User: The target is an N-acetylglucosaminyl-diphospho-decaprenol L-rhamnosyltransferase from Bacteroides cellulosilyticus, possibly just one domain: MDVSIIIVNYNTCDLTLQCLASIYEKTKGVSFEIIVVDNASLDNSVEYIKMEFPQVTCIENSINVGFGKANNQAVKICEGKYLFF

The starting binder is a nanobody: DVQLVESGGGLVNPGGSLRLSCAASGRTFDDLPMGWFRQAPGKEREFVVAITRGGRSYDAVSLEGRFTISRDNAKNTVYLQINSLRPEDTAVYYCASAGEGSRVLGERDSSYEYWGQGTLVTVSS

Predicted starting complex, target first:
């Protein structure tokens, strides 16, 4: 695994889906994984991500833990040599 | 016919260690995130630790690293190692698994589809 791409999501379902689509369209020549950390969104973000991008790993938090802690959670489970936030 | 069965609970002294097992049957679980939750008397069930299909894990921040999850896919089994046991760790411990095709894990009960019946851990005071 060359790259782990980490996205923190909070009530930004449409923007996150657009970001995911762009990553798959434009990322070439490297192996990658995507980890989305959802900070207790109320807009059904995780349901839509699970349906449209089933290969994306999602961490569902029960409260908003903030940007830094959310990224640290993803770092614990990522497998890439390089991390992009 | 899918089942998760926890075992290994019991009475332990403070400062001790205990390993819980979660045996899965009815299908292989090697492609699913799994986790452990616990419910102390009079409290809501709380997240303890989760493991990805690849064996990477994270724990609840409040548990200070005393809880380690691992998986043995050949045995279709997940383990919880509990170290430095304290009386406040007394709880029923539940194993949980994400649903088919899911790569979702986390702190919410709704992240998981399959649940065991629980195993009781009692830490003497």
């Amino acid at each position: 695994m060359d790259v782990s791409i980490i996205i923190v999501n909070y009530n930004t379902c449409d923007l996150t889906l657009q970001c995911l689509a762009s990553i798959y369209e434009k990322t070439k020549g490297v192996s990658f994984e995507i980890i989305v950390v959802d900070n207790a969104s109320l807009d059904n973000s995780v349901e839509y991500i699970k349906m449209e991008f089933p290969q994306v790993t999602c961490i569902e938090n029960s409260i908003n833990v903030g940007f830094g802690k959310a990224n640290n959670q993803a770092v614990k489970i990522c497998e890439g040599k390089y991390l992009f936030f | 016919d899918v089942q998760l069965v926890e075992s290994g609970g019991g009475l332990v002294n403070p400062g001790g260690s205990l390993r819980l097992s979660c045996a899965a049957s009815g299908r292989t679980f090697d492609d699913l995130p799994m986790g452990w939750f616990r419910q102390a008397p009079g409290k809501e069930r709380e997240f303890v630790v989760a493991i990805t299909r690849g064996g990477r894990s994270y724990d609840a921040v409040s548990l200070e690293g005393r809880f380690t999850i691992s998986r043995d896919n050949a045995k279709n089994t997940v383990y919880l190692q509990i170290n430095s046991l304290r009386p406040e760790d007394t709880a029923v411990y539940y194993c949980a698994s994400a649903g088919e095709g899911s790569r979702v894990l986390g702190e919410r009960d709704s992240s998981y589809e399959y649940w065991g019946q629980g195993t009781l851990v009692t830490v003497s005071s």

Numbering each chain sequentially, where does the nanobody sit?

Model: Its CDR3 runs along a target strand, with backbone hydrogen bonds from Arg103, Leu105 and Glu107 to the target's Cys58 and Glu60. In CDR2, Thr52, Arg56 and Tyr58 rest against the target's helical Ile77, while Asp59 forms a salt bridge with the target's Lys76. Every structure and binding outcome here is computed, not measured. Each design is compared with the reference, the best so far.

User: Verdict on T52V, S102T and E107G?

Model: Strongly detrimental, by prediction. No reliable pose emerges. In the reference, Thr52 touches the target's Ile77, Ser102 grazes its Lys50, and Glu107 hydrogen-bonds to its Glu60 and Ser62. Glycine may loosen CDR3, but the mutations cannot be judged separately.

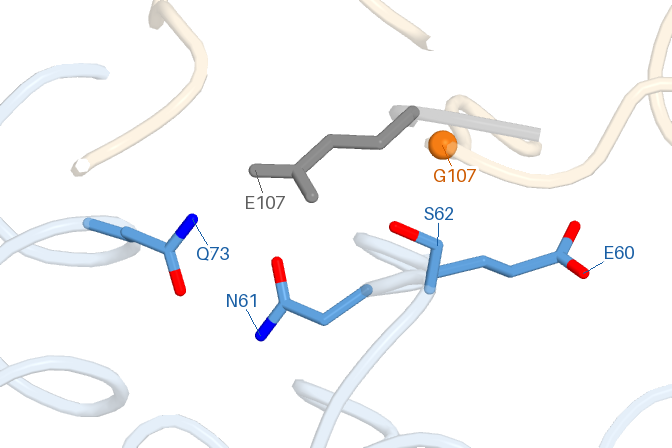
E107G near the target's Glu60, Asn61 and Ser62, with the old side chain gray, the new orange and target residues blue. In every panel, a dashed line is a polar contact in that particular model; the text goes by what most predictions agree on, which may be fewer bonds.

User: Do G54K, E100P and E107Q make binding tighter or looser?

Model: Tighter, in the prediction, so this becomes the reference. Gly54 hardly reached the target's Glu79, whereas lysine forms a salt bridge with it. Gln107 keeps the backbone bond to the target's Glu60 and trades a hydrogen bond with Ser62 for one with Asn61. Position 100 stays off the interface. Charge complementarity plausibly helps, though credit belongs to the set.

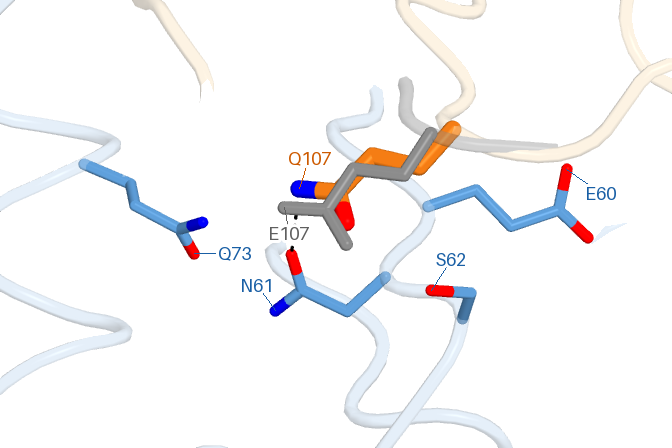
E107Q beside the target's Glu60, Asn61 and Ser62.

User: Do L32F, K54G and P100R enhance affinity?

Model: No, predicted affinity is diminished. Binder positions 32 and 100 make no lasting contact before or after, while glycine at 54 gives up the salt bridge to the target's Glu79. That loss is the likeliest cause, although indirect effects remain possible.

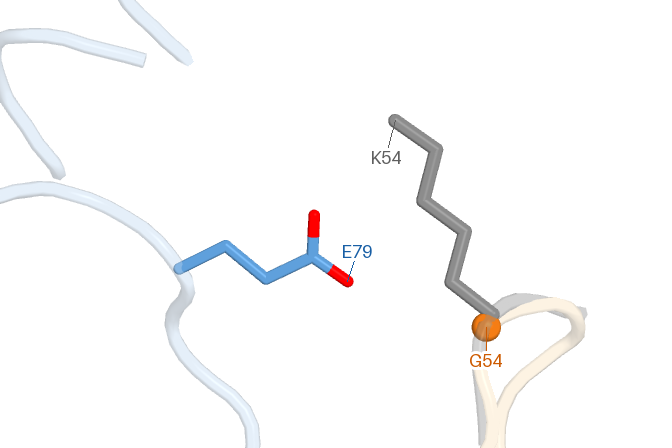
K54G beside the target's Glu79.

User: Do T52V, R103Y and Q107N impair binding?

Model: Yes, predicted binding is badly impaired, with no dependable pose. Valine removes the hydroxyl from Thr52, beside the target's Ile77. Tyrosine replaces the flexible Arg103, which lay against the target's Val56, and asparagine shortens the side chain that reached its Asn61. Any of these could be responsible.

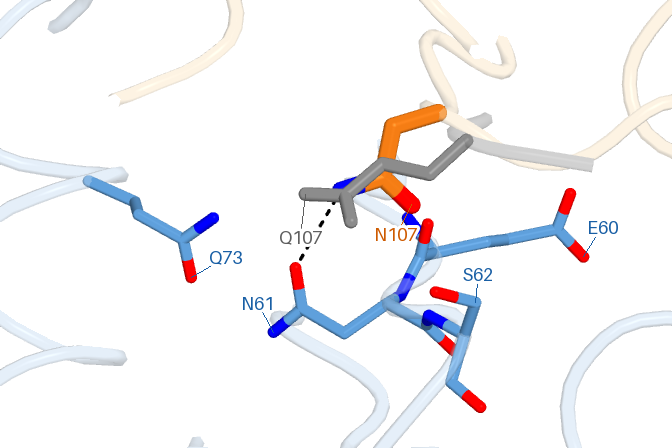
Q107N near the target's Glu60, Asn61 and Ser62.

User: Do Y58L, S102W and Q107N make the binder less effective?

Model: Yes, far less effective in the model, which cannot place it confidently. The binder's Tyr58 ring covered the target's Ile59, Lys76 and Ile77, and leucine offers less surface. Tryptophan also adds bulk near the target's Lys50, and Gln107 is shortened again, so the cause is unresolved.

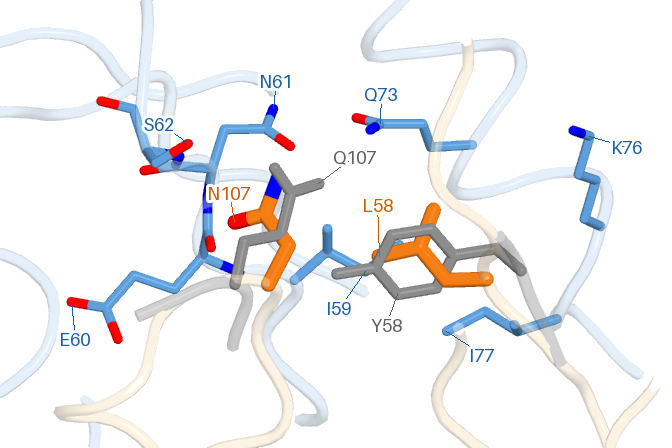
Q107N and Y58L laid onto the reference pose, near the target's Ile59, Asn61, Lys76 and Ile77.

User: Verdict on K54R, G106T and S111D?

Model: Predicted to be very detrimental. The pose becomes uncertain. Arginine preserves the charge facing the target's Glu79. However, threonine crowds the binder's Gly106 position near the target's Glu60, and aspartate brings a negative charge where Ser111 hydrogen-bonded to that glutamate. Crowding and repulsion are both plausible.

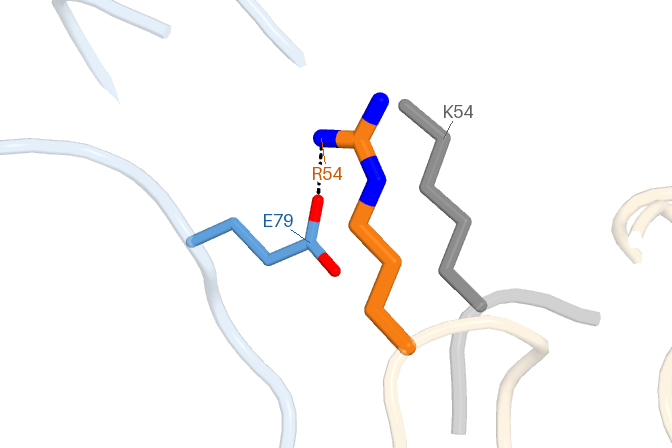
K54R near the target's Glu79.

User: Tighter or looser with S57L, Y58T and L105M?

Model: Much looser, according to the prediction. No convincing pose remains. Ser57 only skimmed the target's Lys76 and Ile77, and Leu105 bonded to its strand through backbone atoms that methionine shares. That makes the loss of the binder's Tyr58 ring a suspect, without isolating it.

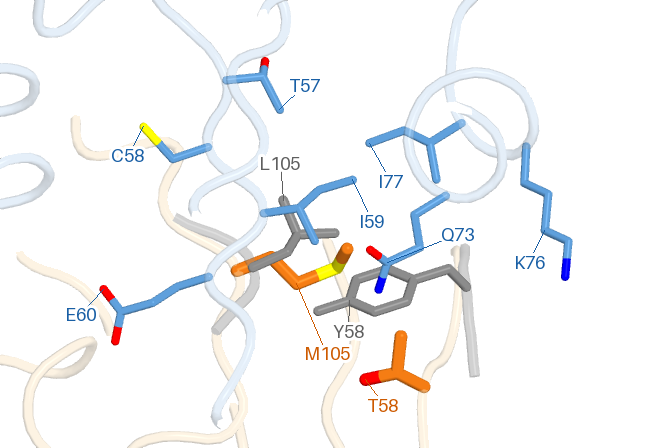
L105M and Y58T near the target's Cys58, Ile59, Glu60 and Ile77.

User: Does S111N alone enhance affinity?

Model: No, computed affinity falls. Asparagine hydrogen-bonds to the target's Glu60 as serine did, but the binder's Val104 loses touch with the target's Val46. The larger side chain may shift CDR3.

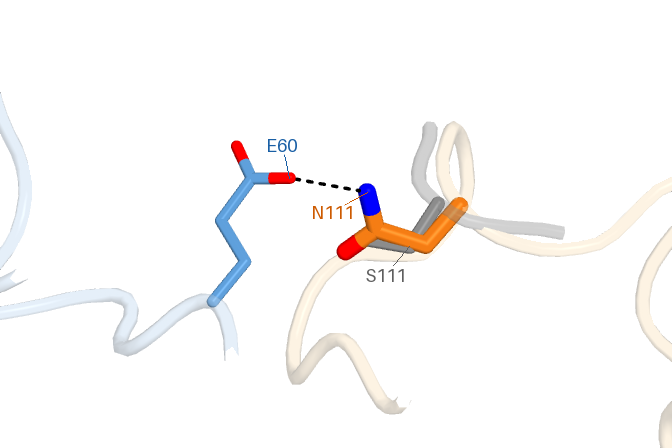
S111N beside the target's Glu60.

User: Does R56E impair binding?

Model: Yes, severely, in a prediction that yields no trustworthy pose. The binder's Arg56 lay against the target's Ile77 and Glu79 and hydrogen-bonded to the Cys78 backbone. Glutamate cannot donate that bond and probably repels Glu79. This single mutation shows how much the position matters.

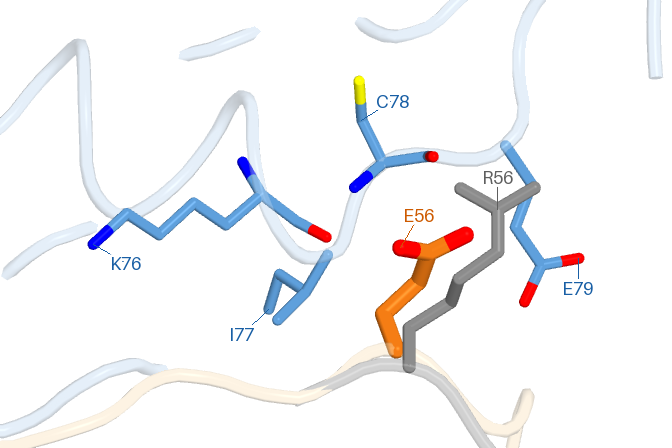
R56E laid onto the reference pose, near the target's Ile77, Cys78 and Glu79.

User: Do L32F, V104T and S111T make the binder less effective?

Model: Yes, it is predicted to be much less effective. Phe32 stays off the interface, and Thr111 keeps the bond to the target's Glu60. Val104 nestled among the target's Val46, Lys50 and Cys58, whereas threonine touches Cys58 and Glu60 instead. A hydroxyl may suit that largely nonpolar patch poorly, though the other mutations could contribute.

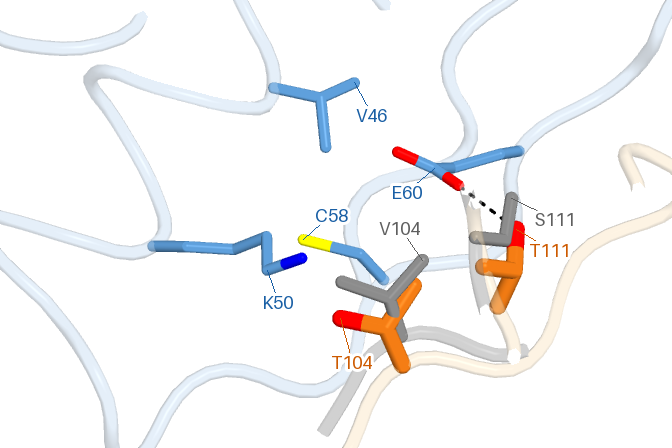
V104T and S111T with the target's Val46, Lys50, Cys58 and Glu60.

User: Verdict on R103K?

Model: Detrimental, as modelled. Lysine retains the charge and the backbone bond to the target's Cys58, but leans on its Gln55 instead of Val56. The binder's Val61 also gains contact with the target's Lys69. Arginine's broader tip may fit better, but the contacts give no clear explanation.

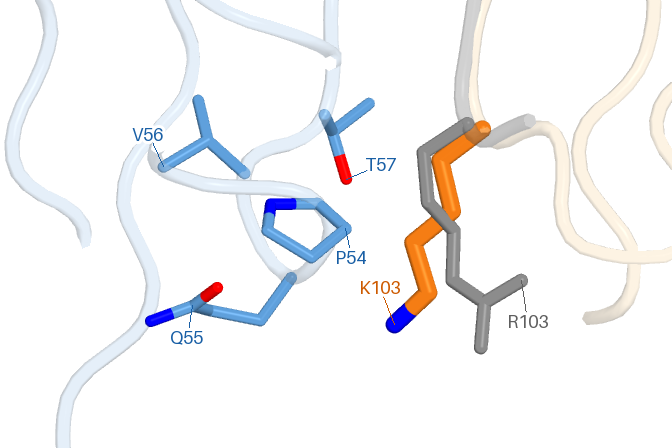
R103K near the target's Gln55 and Val56.

User: Does R108Y bind more tightly or more loosely?

Model: More tightly, by prediction, and it becomes the reference. Arg108 touched the target's Ser62, while tyrosine lies against both Ser62 and Glu60. The binder's Gln107 also gains a hydrogen bond to the Ser62 backbone. The ring may steady this end of CDR3.

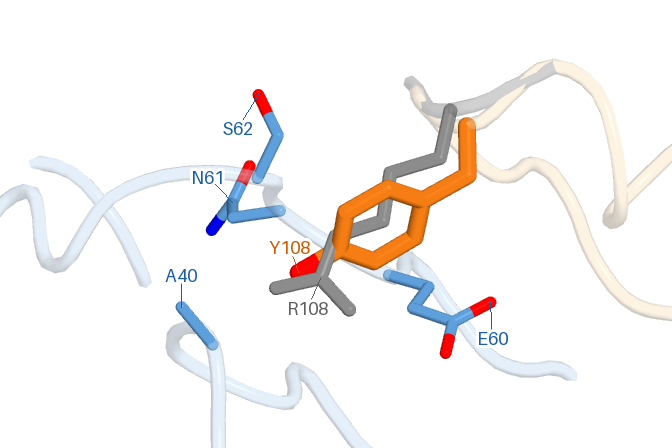
R108Y beside the target's Glu60, Asn61 and Ser62.

User: Do D30S, P33I and S111N enhance affinity?

Model: Yes, predicted affinity is enhanced, and all are carried forward. Neither CDR1 position holds a contact before or after. Asn111 keeps the bond to the target's Glu60, and the binder's Val104 again leaves the target's Val46. Since S111N alone scored unfavorably earlier, the gain may come from CDR1 or from the new Tyr108 background. The contacts do not explain it.

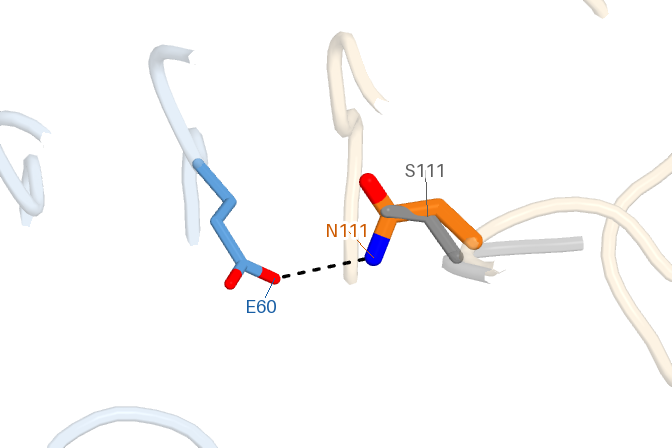
S111N beside the target's Glu60.

User: Does Y108L impair binding?

Model: Yes, modelled binding is impaired. Leucine touches the target's Glu60 and Ser62 just as tyrosine does. With both arginine and leucine faring worse, tyrosine's flat ring or hydroxyl seems to offer something that bulk alone does not.

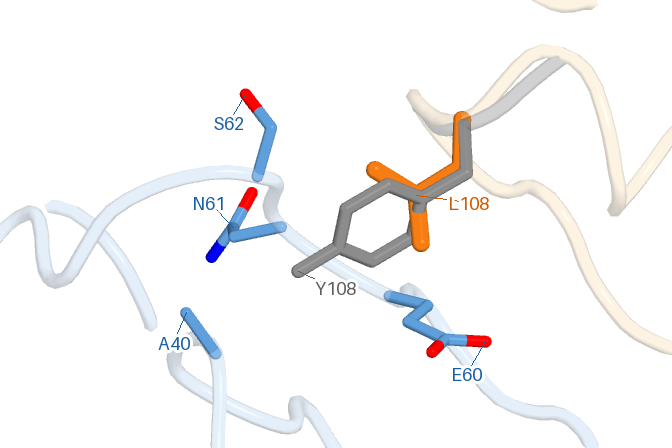
Y108L beside the target's Glu60, Asn61 and Ser62.

User: Do R56M, R103N and V104L make the binder less effective?

Model: Yes, far less effective, with no settled pose in the prediction. Methionine lacks Arg56's hydrogen bond to the target's Cys78 backbone. Asparagine has less reach than Arg103 across the target's Gln55 and Val56, and leucine may crowd its Lys50 and Cys58. Both arginines have already proved sensitive, so little can be concluded about leucine.

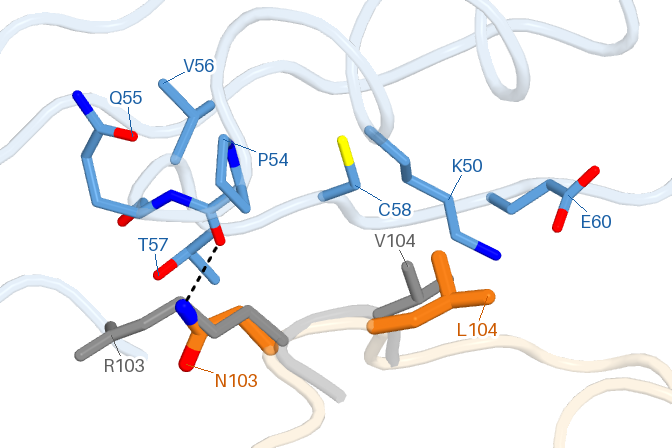
R103N and V104L near the target's Lys50, Gln55, Val56 and Cys58.

User: Verdict on Y58Q?

Model: Highly detrimental, by computation. The binder's Tyr58 spans the target's Ile59, Gln73, Lys76 and Ile77, but glutamine keeps only Gln73. In CDR3, Leu105 picks up the target's Ile59 and Ile77, and Tyr108 its Asn61, while Gln107 loses a hydrogen bond to Ser62. The new contacts apparently cannot replace the ring, which fits the results for designs carrying leucine or threonine here.

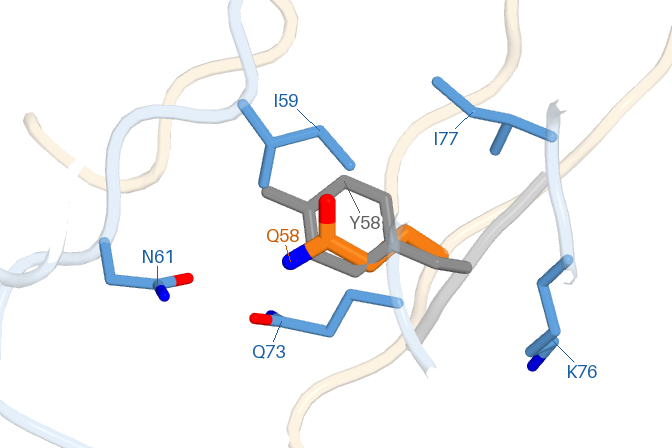
Y58Q among the target's Ile59, Gln73, Lys76 and Ile77.

User: Tighter or looser with R56M, D59Y and Q107K?

Model: Predicted to be far looser. No credible pose is found. The mutations remove Arg56's bond to the target's Cys78, Asp59's salt bridge to its Lys76, and the Gln107 amide that engaged its Asn61 and Ser62. Their separate costs are unknown.

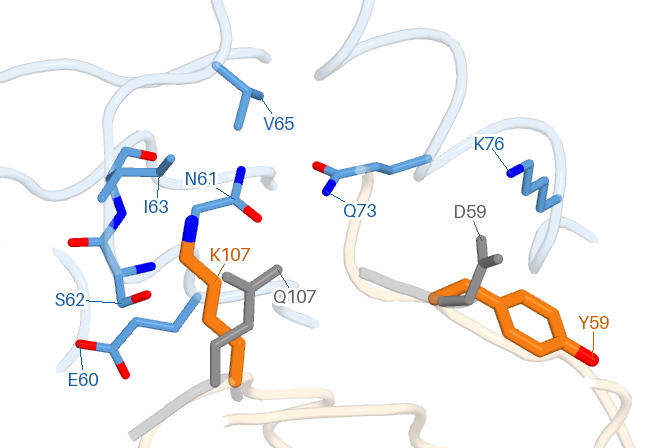
Q107K and D59Y laid onto the reference pose, near the target's Asn61, Ser62 and Lys76.

User: Do T52Y, S57I and Y108I enhance affinity?

Model: No, expected affinity drops sharply, and the placement is unreliable. Larger side chains at binder positions 52 and 57 may crowd the target's Ile77. Isoleucine at 108 also removes the ring from the target's Glu60 and Ser62, as leucine did.

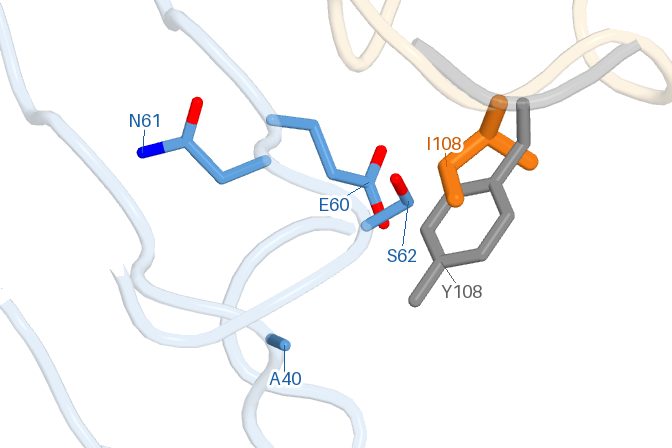
Y108I laid onto the reference pose, near the target's Glu60, Asn61 and Ser62.

User: Do L105I, G106V and Y108D impair binding?

Model: Yes, predicted binding suffers greatly, leaving no firm pose. Branching close to the backbone at binder positions 105 and 106 could disturb the pairing with the target's Cys58 and Glu60. Aspartate replaces the Tyr108 ring with a negative charge beside Glu60. Either effect could explain the result.

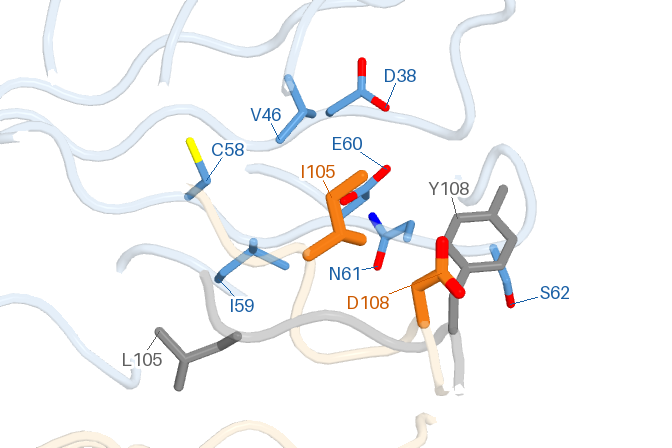
L105I and Y108D laid onto the reference pose, near the target's Cys58, Glu60 and Ser62.

User: Which design is best overall?

Model: The one carrying D30S, P33I, G54K, E100P, E107Q, R108Y and S111N, predicted to bind far better than the start, with a confidently modelled interface: DVQLVESGGGLVNPGGSLRLSCAASGRTFSDLIMGWFRQAPGKEREFVVAITRKGRSYDAVSLEGRFTISRDNAKNTVYLQINSLRPEDTAVYYCASAGPGSRVLGQYDSNYEYWGQGTLVTVSS

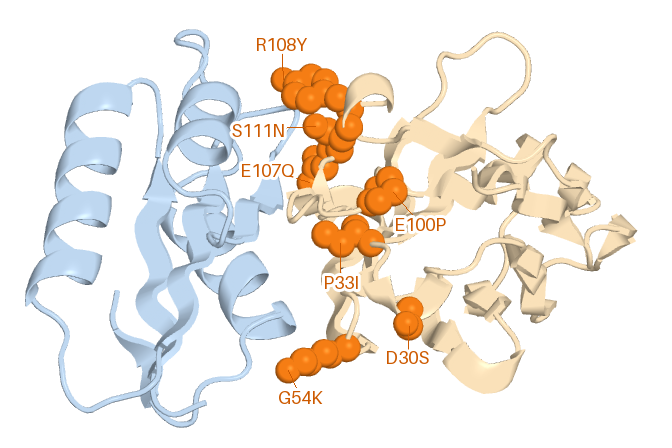
The final complex, with the target pale blue, the binder pale orange and side chains that differ from the start as orange spheres.

User: What does this target want from a binder?

Model: The predictions favor a CDR2 that grips the target's helix end. The clearest evidence supports tyrosine at binder position 58, over the target's Ile59 and Ile77, and arginine at 56, bonded to its Cys78 backbone. Lys54 facing the target's Glu79, Asp59 facing its Lys76 and a compact Thr52 also fit, though none is tested alone.

They also favor a CDR3 paired through its backbone with the target's Cys58 and Glu60, with arginine at 103 and tyrosine at 108. Less certain preferences are a small nonpolar valine at 104, glycine at 106, glutamine at 107 and a neutral hydrogen-bond donor at 111. They argue against removing either tyrosine ring, replacing either arginine, or placing acidic side chains near the target's Glu79 and, more tentatively, its Glu60.